A binder for this site on the nucleotidyltransferase domain-containing protein from a Planctomycetota bacterium faces a mixed chemical problem. Nonpolar side chains lie among acidic and basic ones, and covering the former risks stripping water from the latter.

Target sequence: MKDISRELLDEIVRRLVETLRPLEIYLFGSHARGTPHRHSDLDLMVVVSDDAGDQHDLAGRAYLALVGLRVPVDVVVQHHRDVTKWAPVKCSLPHEATRKGKLIYAAGVGIGA

Starting minibinder, 74 residues: DEELIYEIFKDPELKKLYKKLQKKAENIPSHDARDYFRDVYRAISYALAENGGDVKEAVDDIKELIEHLIKELD

In silico complex, binder last:
């Protein structure tokens, strides 16, 4: 997928938020760098609270929530503690997402508005 | 890229670290072990993208990542 529309990205975020109640969602990889090619997946890291349950189960729920969109998405769910631990480590997924990616959702940002 | 991945694994120190990770991963459930190896292959992709396909510099970044993974299993 070469370019993602704002409307499609908003719908992806809405479904992920509804399903997982994440703390944050990051877009990273080629789409965040502005260098997507025809076969690029949309790379998303979904940050959940440490008590949210097993990350593999949550990733499965995320993929099911997105099935109808027919978008090539790579979703990785990470507990906040693992994001904190791995973000300083070059070539880790949390490093790529938090240091080189874009924050596209944060819980509580819309609460005061 | 498969060719660049093959070139990366030619590095003797990276091979040694990867084999060490494999050996340590034998002592944990296979599901958990698969996550560590997935992390290595993702790191290869990230390192190549960061370094513009320069295998030598990518190898250095990947070795550091594998050392961190080994430390997790200590």
């Amino acid at each position: 997928m070469k370019d993602i529309s704002r409307e499609l990205l908003d719908e992806i975020v809405r479904r992920l938020v509804e399903t997982l109640r994440p703390l944050e969602i990051y877009l990273f990889g080629s789409h965040a760098r502005g260098t997507p090619h025809r076969h690029s997946d949309l790379d998303l890291m979904v940050v959940v609270s440490d008590d949210a349950g097993d990350q593999h189960d949550l990733a499965g729920r995320a993929y099911l929530a997105l099935v109808g969109l027919r978008v090539p998405v790579d979703v990785v769910v990470q507990h906040h503690r693992d994001v904190t631990k791995w973000a300083p480590v070059k070539c880790s997924l949390p490093h790529e997402a938090t240091r080189k990616g874009k924050l596209i959702y944060a819980a509580g940002v819309g609460i005061g508005a | 890229d498969e060719e660049l991945i093959y070139e990366i694994f030619k590095d003797p120190e990276l091979k040694k670290l990867y084999k060490k990770l494999q050996k340590k991963a034998e002592n944990i459930p296979s599901h958990d072990a698969r996550d560590y190896f997935r992390d290595v292959y993702r790191a290869i992709s990230y390192a190549l993208a960061e370094n513009g396909g320069d295998v030598k510099e990518a190898v250095d970044d990947i070795k550091e990542l594998i050392e961190h993974l080994i430390k997790e299993l200590d």

All structures and binding effects here come from computation rather than measurement. Each mutant is compared with the parent, meaning the best design so far. Residues belong to the binder unless marked as the target's.

## Mutant 1

Problem: State whether p.Ala43Glu with p.Tyr46Val is predicted to be favourable or unfavourable for binding.

Solution: Strongly unfavourable. In the parent's helix 3, Ala43 rests against target Cys91, while Tyr46 spans target Phe28, Cys91, Ser92, Leu93 and Glu96. The mutant cannot be placed reliably, perhaps because it removes a broad ring and crowds a charge in beside it.

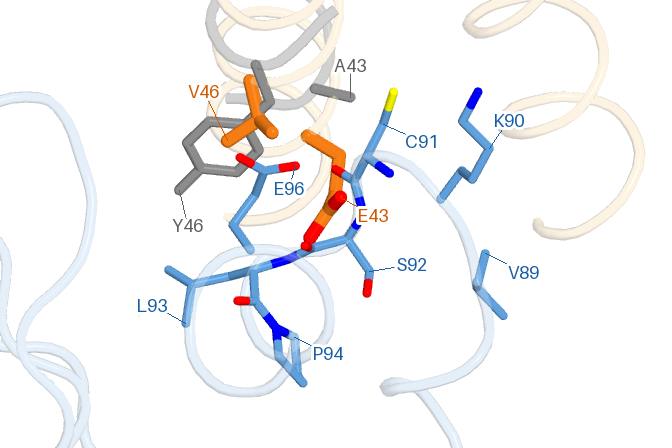
Swaps p.Ala43Glu and p.Tyr46Val overlaid on the parent's pose near target Cys91 and Leu93, with old side chains gray, new ones orange and target residues blue. Dashes in these pictures mark polar contacts in a single prediction; a bond that most other predictions lack is treated as absent in the text.

## Mutant 2

Problem: Does p.Leu65Gln with p.Leu69Val hurt predicted binding?

Solution: Yes, badly. These helix 4 leucines meet target Ser92 and Trp86, respectively. Making one polar and shortening the other may weaken this nonpolar face, and no dependable binding geometry emerges.

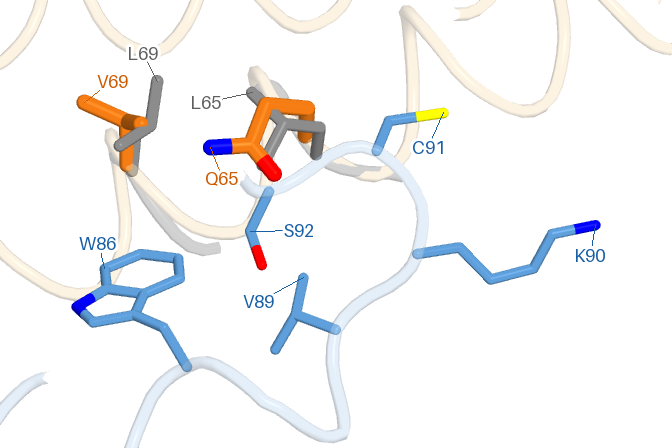
Swaps p.Leu65Gln and p.Leu69Val overlaid on the parent's pose near target Trp86 and Ser92.

## Mutant 3

Problem: Tag the prediction for p.Ala43Gly with p.Leu69Met: better, worse or tie.

Solution: Better. Gly43 only grazes target Cys91, where alanine sat snugly. Met69 keeps leucine's contact with target Trp86, and Glu72 now leans against target Lys85. Flexible methionine may fit the tryptophan ring better, but neither swap can be credited alone. This mutant becomes the parent.

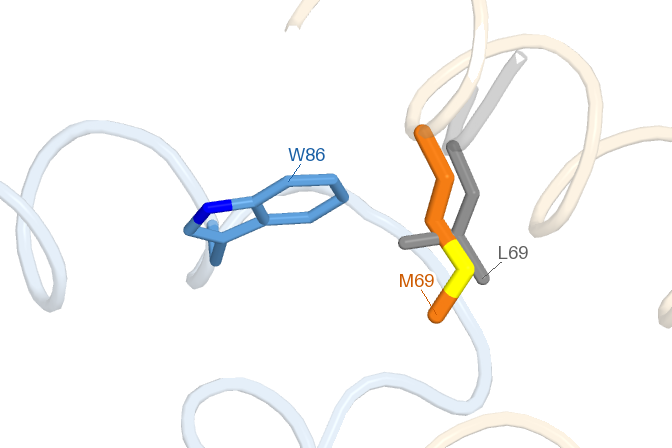
Swap p.Leu69Met beside target Trp86.

## Mutant 4

Problem: Suppose we introduce p.Tyr46His and p.Glu50Asp. What happens to predicted binding?

Solution: It decreases sharply. Tyr46 covers target Cys91, Ser92, Leu93 and Glu96, whereas the smaller, more polar histidine reaches only the last. One turn along helix 3, Asp50 preserves the salt bridge to target Lys100 but sits near the like charge of target Glu96.

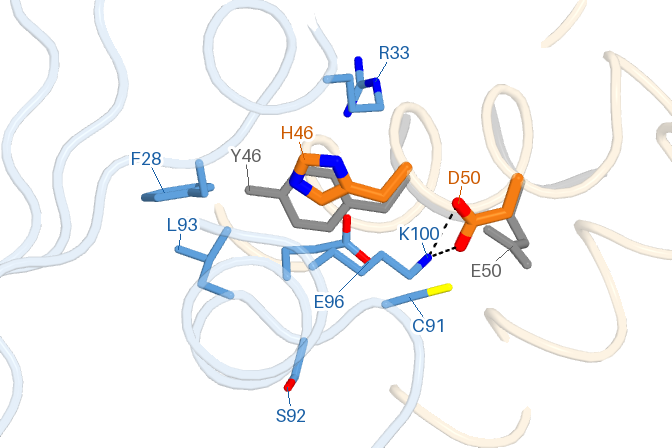
Swaps p.Tyr46His and p.Glu50Asp near target Leu93, Glu96 and Lys100.

## Mutant 5

Problem: State how p.Asp61Glu with p.Leu65Val alters the modelled interaction.

Solution: It is greatly diminished. On helix 4, Asp61 pairs with target Lys90 and touches target Cys91, while Leu65 covers target Cys91 and Ser92. The mutant has no trustworthy placement. Both swaps preserve chemical class, suggesting that length and shape matter here.

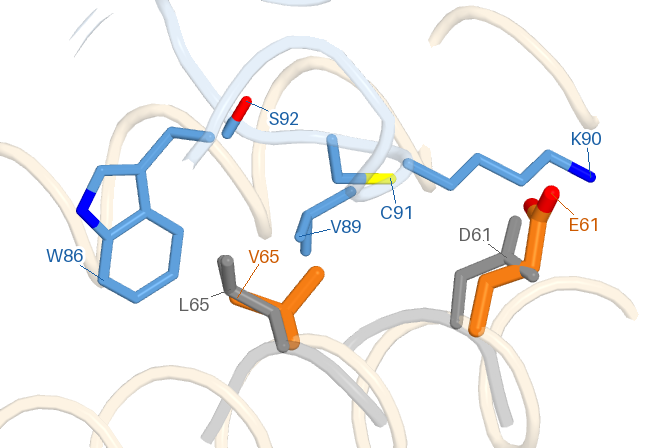
Swaps p.Asp61Glu and p.Leu65Val overlaid on the parent's pose near target Lys90, Cys91 and Ser92.

## Mutant 6

Problem: Is p.Gly43Leu with p.Ile62Glu expected to be favourable or unfavourable for binding?

Solution: Very unfavourable. Gly43 and Ile62, on helices 3 and 4, both just brush target Cys91. Added bulk or a partly buried charge could disturb the fit, but the mutant's position is too uncertain to tell.

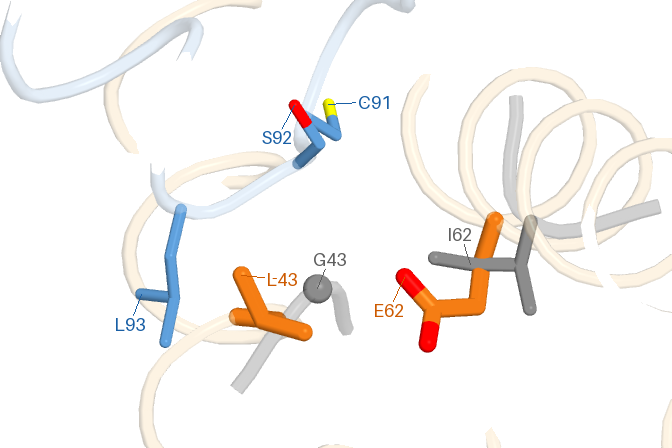
Swaps p.Gly43Leu and p.Ile62Glu near target Cys91, Ser92 and Leu93.

## Mutant 7

Problem: Does p.Ala47Glu with p.Asp61Gln hurt computed binding?

Solution: Yes, severely. Ala47 on helix 3 lies at the edge of target Cys91, where glutamate may be too large or too charged. Neutral glutamine cannot reproduce Asp61's salt bridge to target Lys90. No convincing complex is modelled.

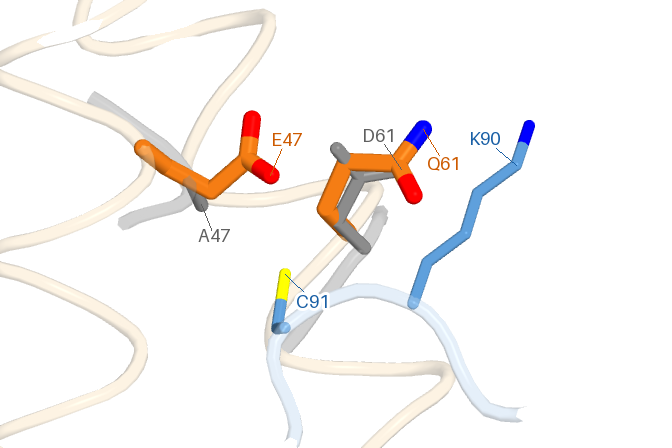
Swaps p.Ala47Glu and p.Asp61Gln near target Lys90 and Cys91.

## Mutant 8

Problem: Is p.Arg42Tyr with p.Met69Val predicted to be better, worse or a tie?

Solution: Far worse. On helix 3, Tyr42 still touches target Leu93 but replaces arginine's salt bridge to target Asp74 with a hydrogen bond. Val69 still meets target Trp86, while Glu72 stops resting against target Lys85. Lost charge pairing and valine's shorter reach may both contribute.

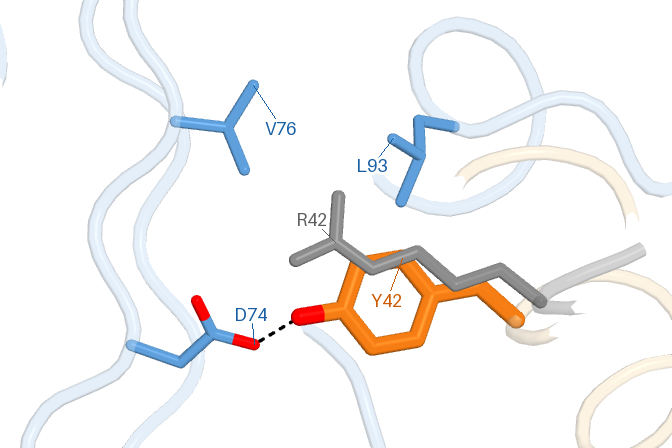
Swap p.Arg42Tyr near target Asp74, Val76 and Leu93.

## Mutant 9

Problem: We introduce p.Tyr46Phe and p.Glu50Asp. What is binding expected to do?

Solution: It increases. Phe46 keeps tyrosine's contacts with target Cys91, Ser92, Leu93 and Glu96, so the hydroxyl seems dispensable. Asp50 holds the bridge to target Lys100 despite nearby target Glu96. Mutant 4 differs only in having His46, so the predictions clearly prefer phenylalanine to histidine, probably for its nonpolar coverage. Both swaps pass into the new parent.

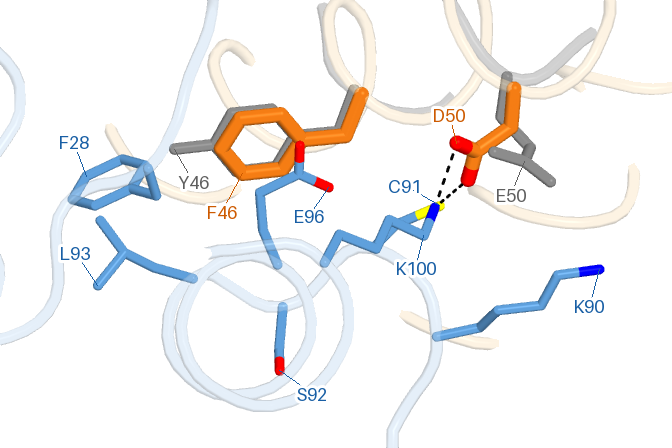
Swaps p.Tyr46Phe and p.Glu50Asp near target Cys91, Leu93, Glu96 and Lys100.

## Mutant 10

Problem: State how p.Arg42Lys with p.His68Ile alters the predicted interaction.

Solution: It is essentially unaltered. Lys42 retains arginine's contacts with target Asp74 and Leu93 and adds a salt bridge to target Asp43. On helix 4, Ile68 meets target Trp86 and Val89 as histidine does. Asp39 gains contact with target Leu93, while Phe46 loses target Ser92. Charge and coverage appear broadly conserved, and the parent stays.

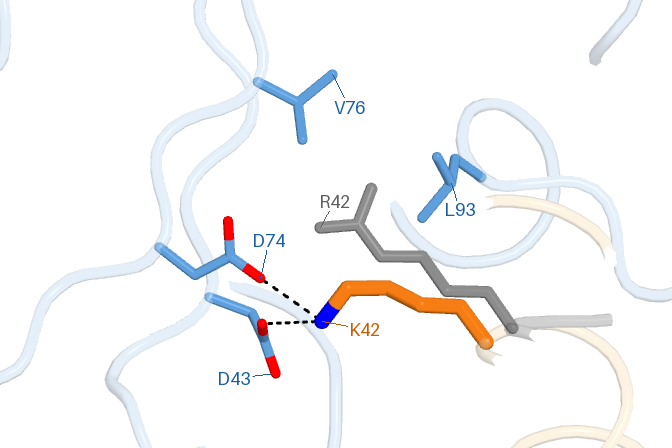
Swap p.Arg42Lys near target Asp43, Asp74 and Leu93.

## Mutant 11

Problem: State whether p.His31Asn with p.Phe46Ser is favourable or unfavourable for modelled binding.

Solution: Neither; it looks neutral. Asn31 on helix 3 touches target His56, as histidine does. Ser46 gives up the ring's contacts with target Cys91, Ser92 and Leu93 but hydrogen-bonds to target Glu96, and Arg38 settles against target Val76. These gains may offset the missing ring. Neither swap is kept.

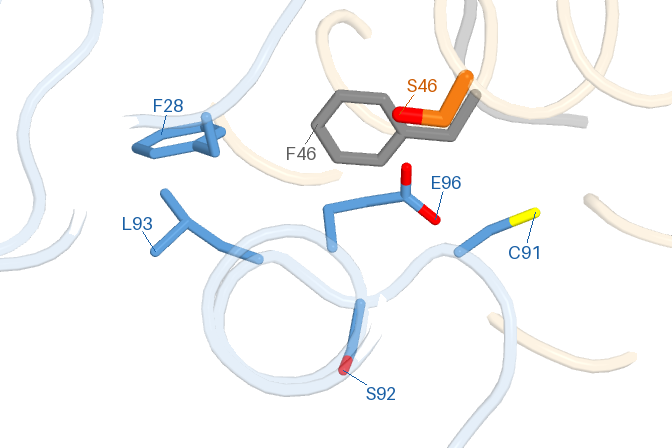
Swap p.Phe46Ser near target Cys91, Leu93 and Glu96.

## Mutant 12

Problem: Is p.Asp32Thr with p.Glu72Arg expected to hurt binding?

Solution: Yes, it hurts. Thr32 loses aspartate's faint contact with target His56. On helix 4, Arg72 still lies against target Lys85 and Trp86 and hydrogen-bonds to that lysine's backbone. However, two neighbouring positive charges replace a salt bridge, a plausible cause of the decline.

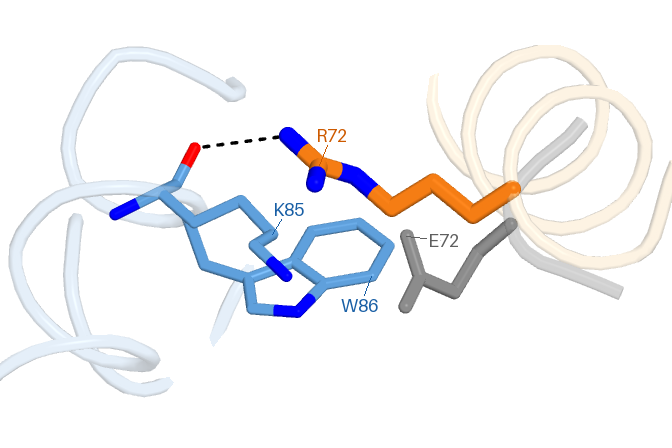
Swap p.Glu72Arg near target Lys85 and Trp86.

## Mutant 13

Problem: Tag the computed outcome of p.Asp32Glu with p.Arg42Asp: better, worse or tie.

Solution: Worse. Asp32 skims target His56, and Arg42 engages target Asp74 and Leu93, but neither replacement makes a lasting contact. A short acid at position 42 seems poorly suited to an acidic partner.

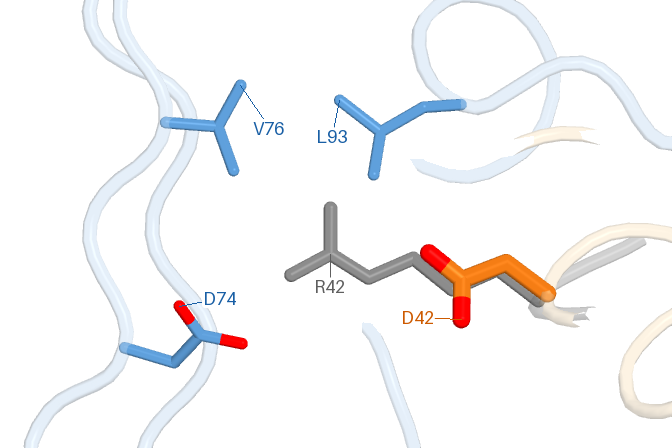
Swap p.Arg42Asp near target Asp74, Val76 and Leu93.

## Mutant 14

Problem: Suppose we introduce p.Phe46Leu and p.Met69His. What happens to modelled binding?

Solution: It falls steeply. Phe46 covers target Cys91, Ser92, Leu93 and Glu96, and Met69 lies against target Trp86. Branched leucine may fit poorly, or histidine may be too polar; without a reliable structure, the cause remains open.

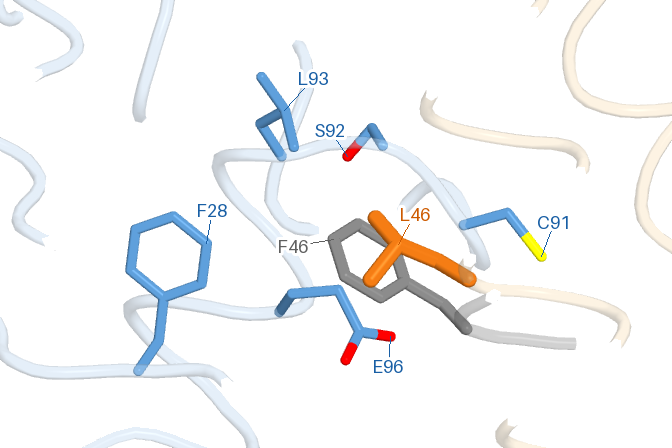
Swap p.Phe46Leu near target Phe28, Cys91 and Leu93.

## Mutant 15

Problem: How does p.Met69Lys with p.Glu72Gly alter the computed interaction?

Solution: It is much diminished. Lys69 still touches target Trp86 but brings charge to a nonpolar contact. Gly72 loses both the salt bridge to target Lys85 and the contact with target Trp86. Glycine may also loosen the end of helix 4.

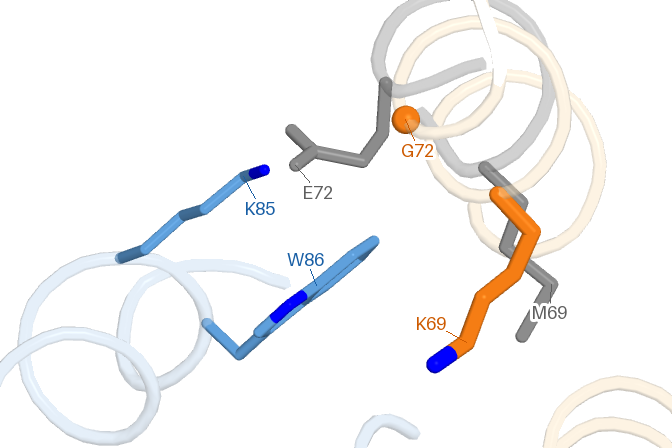
Swaps p.Met69Lys and p.Glu72Gly near target Lys85 and Trp86.

## Mutant 16

Problem: State whether p.Ser45Gln with p.Glu72Asp is favourable or unfavourable for predicted binding.

Solution: Favourable. Position 45 on helix 3 makes no consistent target contact before or after. The shorter Asp72 no longer lies along target Lys85 but keeps that salt bridge and still touches target Trp86. Elsewhere, Arg42 adds a bridge to target Asp43, Asp39 meets target Leu93, and Phe46 leaves target Ser92. A subtle reseating may explain the gain, though the swaps' roles cannot be separated. This mutant becomes the parent.

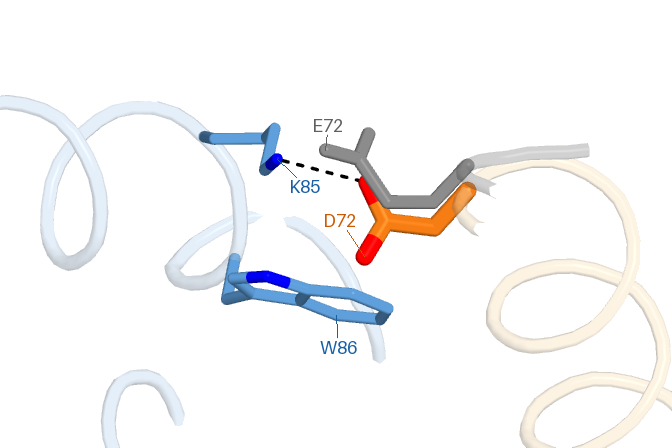
Swap p.Glu72Asp near target Lys85 and Trp86.

## Mutant 17

Problem: Does p.His31Val with p.Phe46Asp hurt predicted binding?

Solution: Yes, greatly. His31 touches target His56, and Phe46 now covers target Phe28, Cys91, Leu93 and Glu96. The mutant finds no credible placement. Aspartate would remove nonpolar surface and could repel target Glu96, unlike the neutral serine of mutant 11.

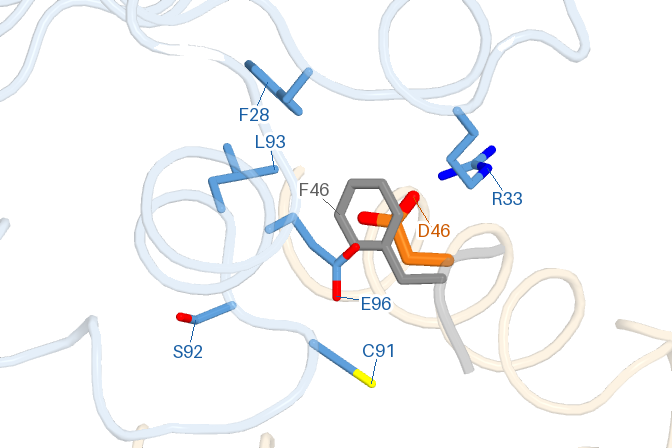
Swap p.Phe46Asp near target Phe28, Leu93 and Glu96.

## Mutant 18

Problem: Tag the prediction for p.Arg42Asp with p.Phe46His: better, worse or tie.

Solution: Far worse. Asp42 forfeits arginine's bridges to target Asp43 and Asp74, and His46 retains only target Glu96. Positions 39, 42 and 46 all lose target Leu93, so both charge pairing and nonpolar burial probably suffer.

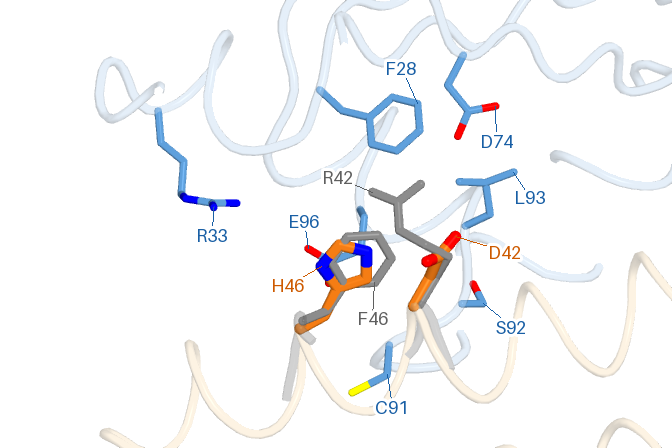
Swaps p.Arg42Asp and p.Phe46His near target Asp74, Leu93 and Glu96.

## Mutant 19

Problem: We introduce p.Arg38His and p.Asp61His. What is binding expected to do?

Solution: It decreases. On helix 3, His38 loses arginine's glancing contacts with target Val76 and Leu93. His61 stays against target Cys91 but drops the salt bridge to target Lys90, while Phe46 slips off target Cys91. The missing bridge is a likely contributor.

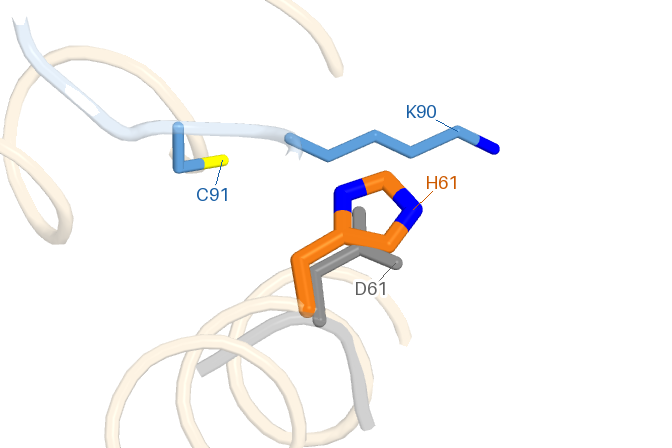
Swap p.Asp61His near target Lys90 and Cys91.

## What the target asks of a binder

The best design is mutant 16, predicted to bind far better than the start. It carries p.Ala43Gly, p.Ser45Gln, p.Tyr46Phe, p.Glu50Asp, p.Leu69Met and p.Glu72Asp, and its interface is modelled with confidence.

Final sequence: DEELIYEIFKDPELKKLYKKLQKKAENIPSHDARDYFRDVYRGIQFALADNGGDVKEAVDDIKELIEHMIKDLD

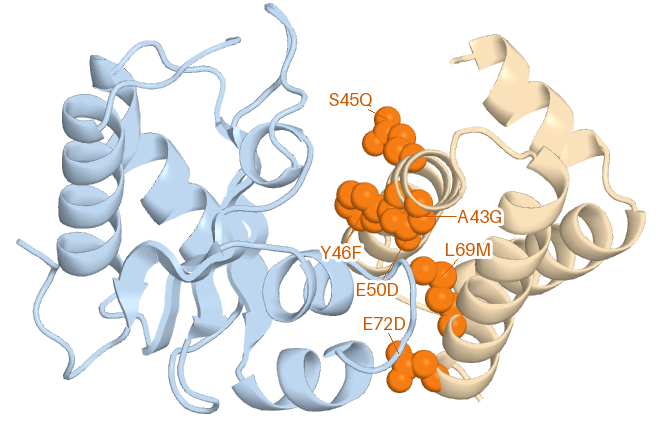
The final complex, with the target pale blue, the binder pale orange and side chains that differ from the start as orange spheres.

The predictions favour a nonpolar centre bordered by salt bridges. On helix 3, they favour phenylalanine at 46, over target Phe28, Cys91 and Leu93, although the tie with serine shows that a ring is not indispensable. Small residues suit 43 and 47, beside target Cys91. On helix 4, they favour Leu65 against target Cys91 and Ser92, and Met69 against target Trp86, with histidine or isoleucine at 68. His31 and Asp35 cover target His56.

Around this centre, the predictions favour arginine or lysine at 42 for target Asp43 and Asp74, and aspartates at 50, 61 and 72 for target Lys100, Lys90 and Lys85, respectively. Because swaps come in pairs, most single-position preferences remain inferences. With that caution, the predictions argue against removing or reversing these charges, lengthening Asp61, crowding target Cys91, placing histidine, aspartate, valine or leucine at 46, and putting valine or polar side chains at 65 and 69.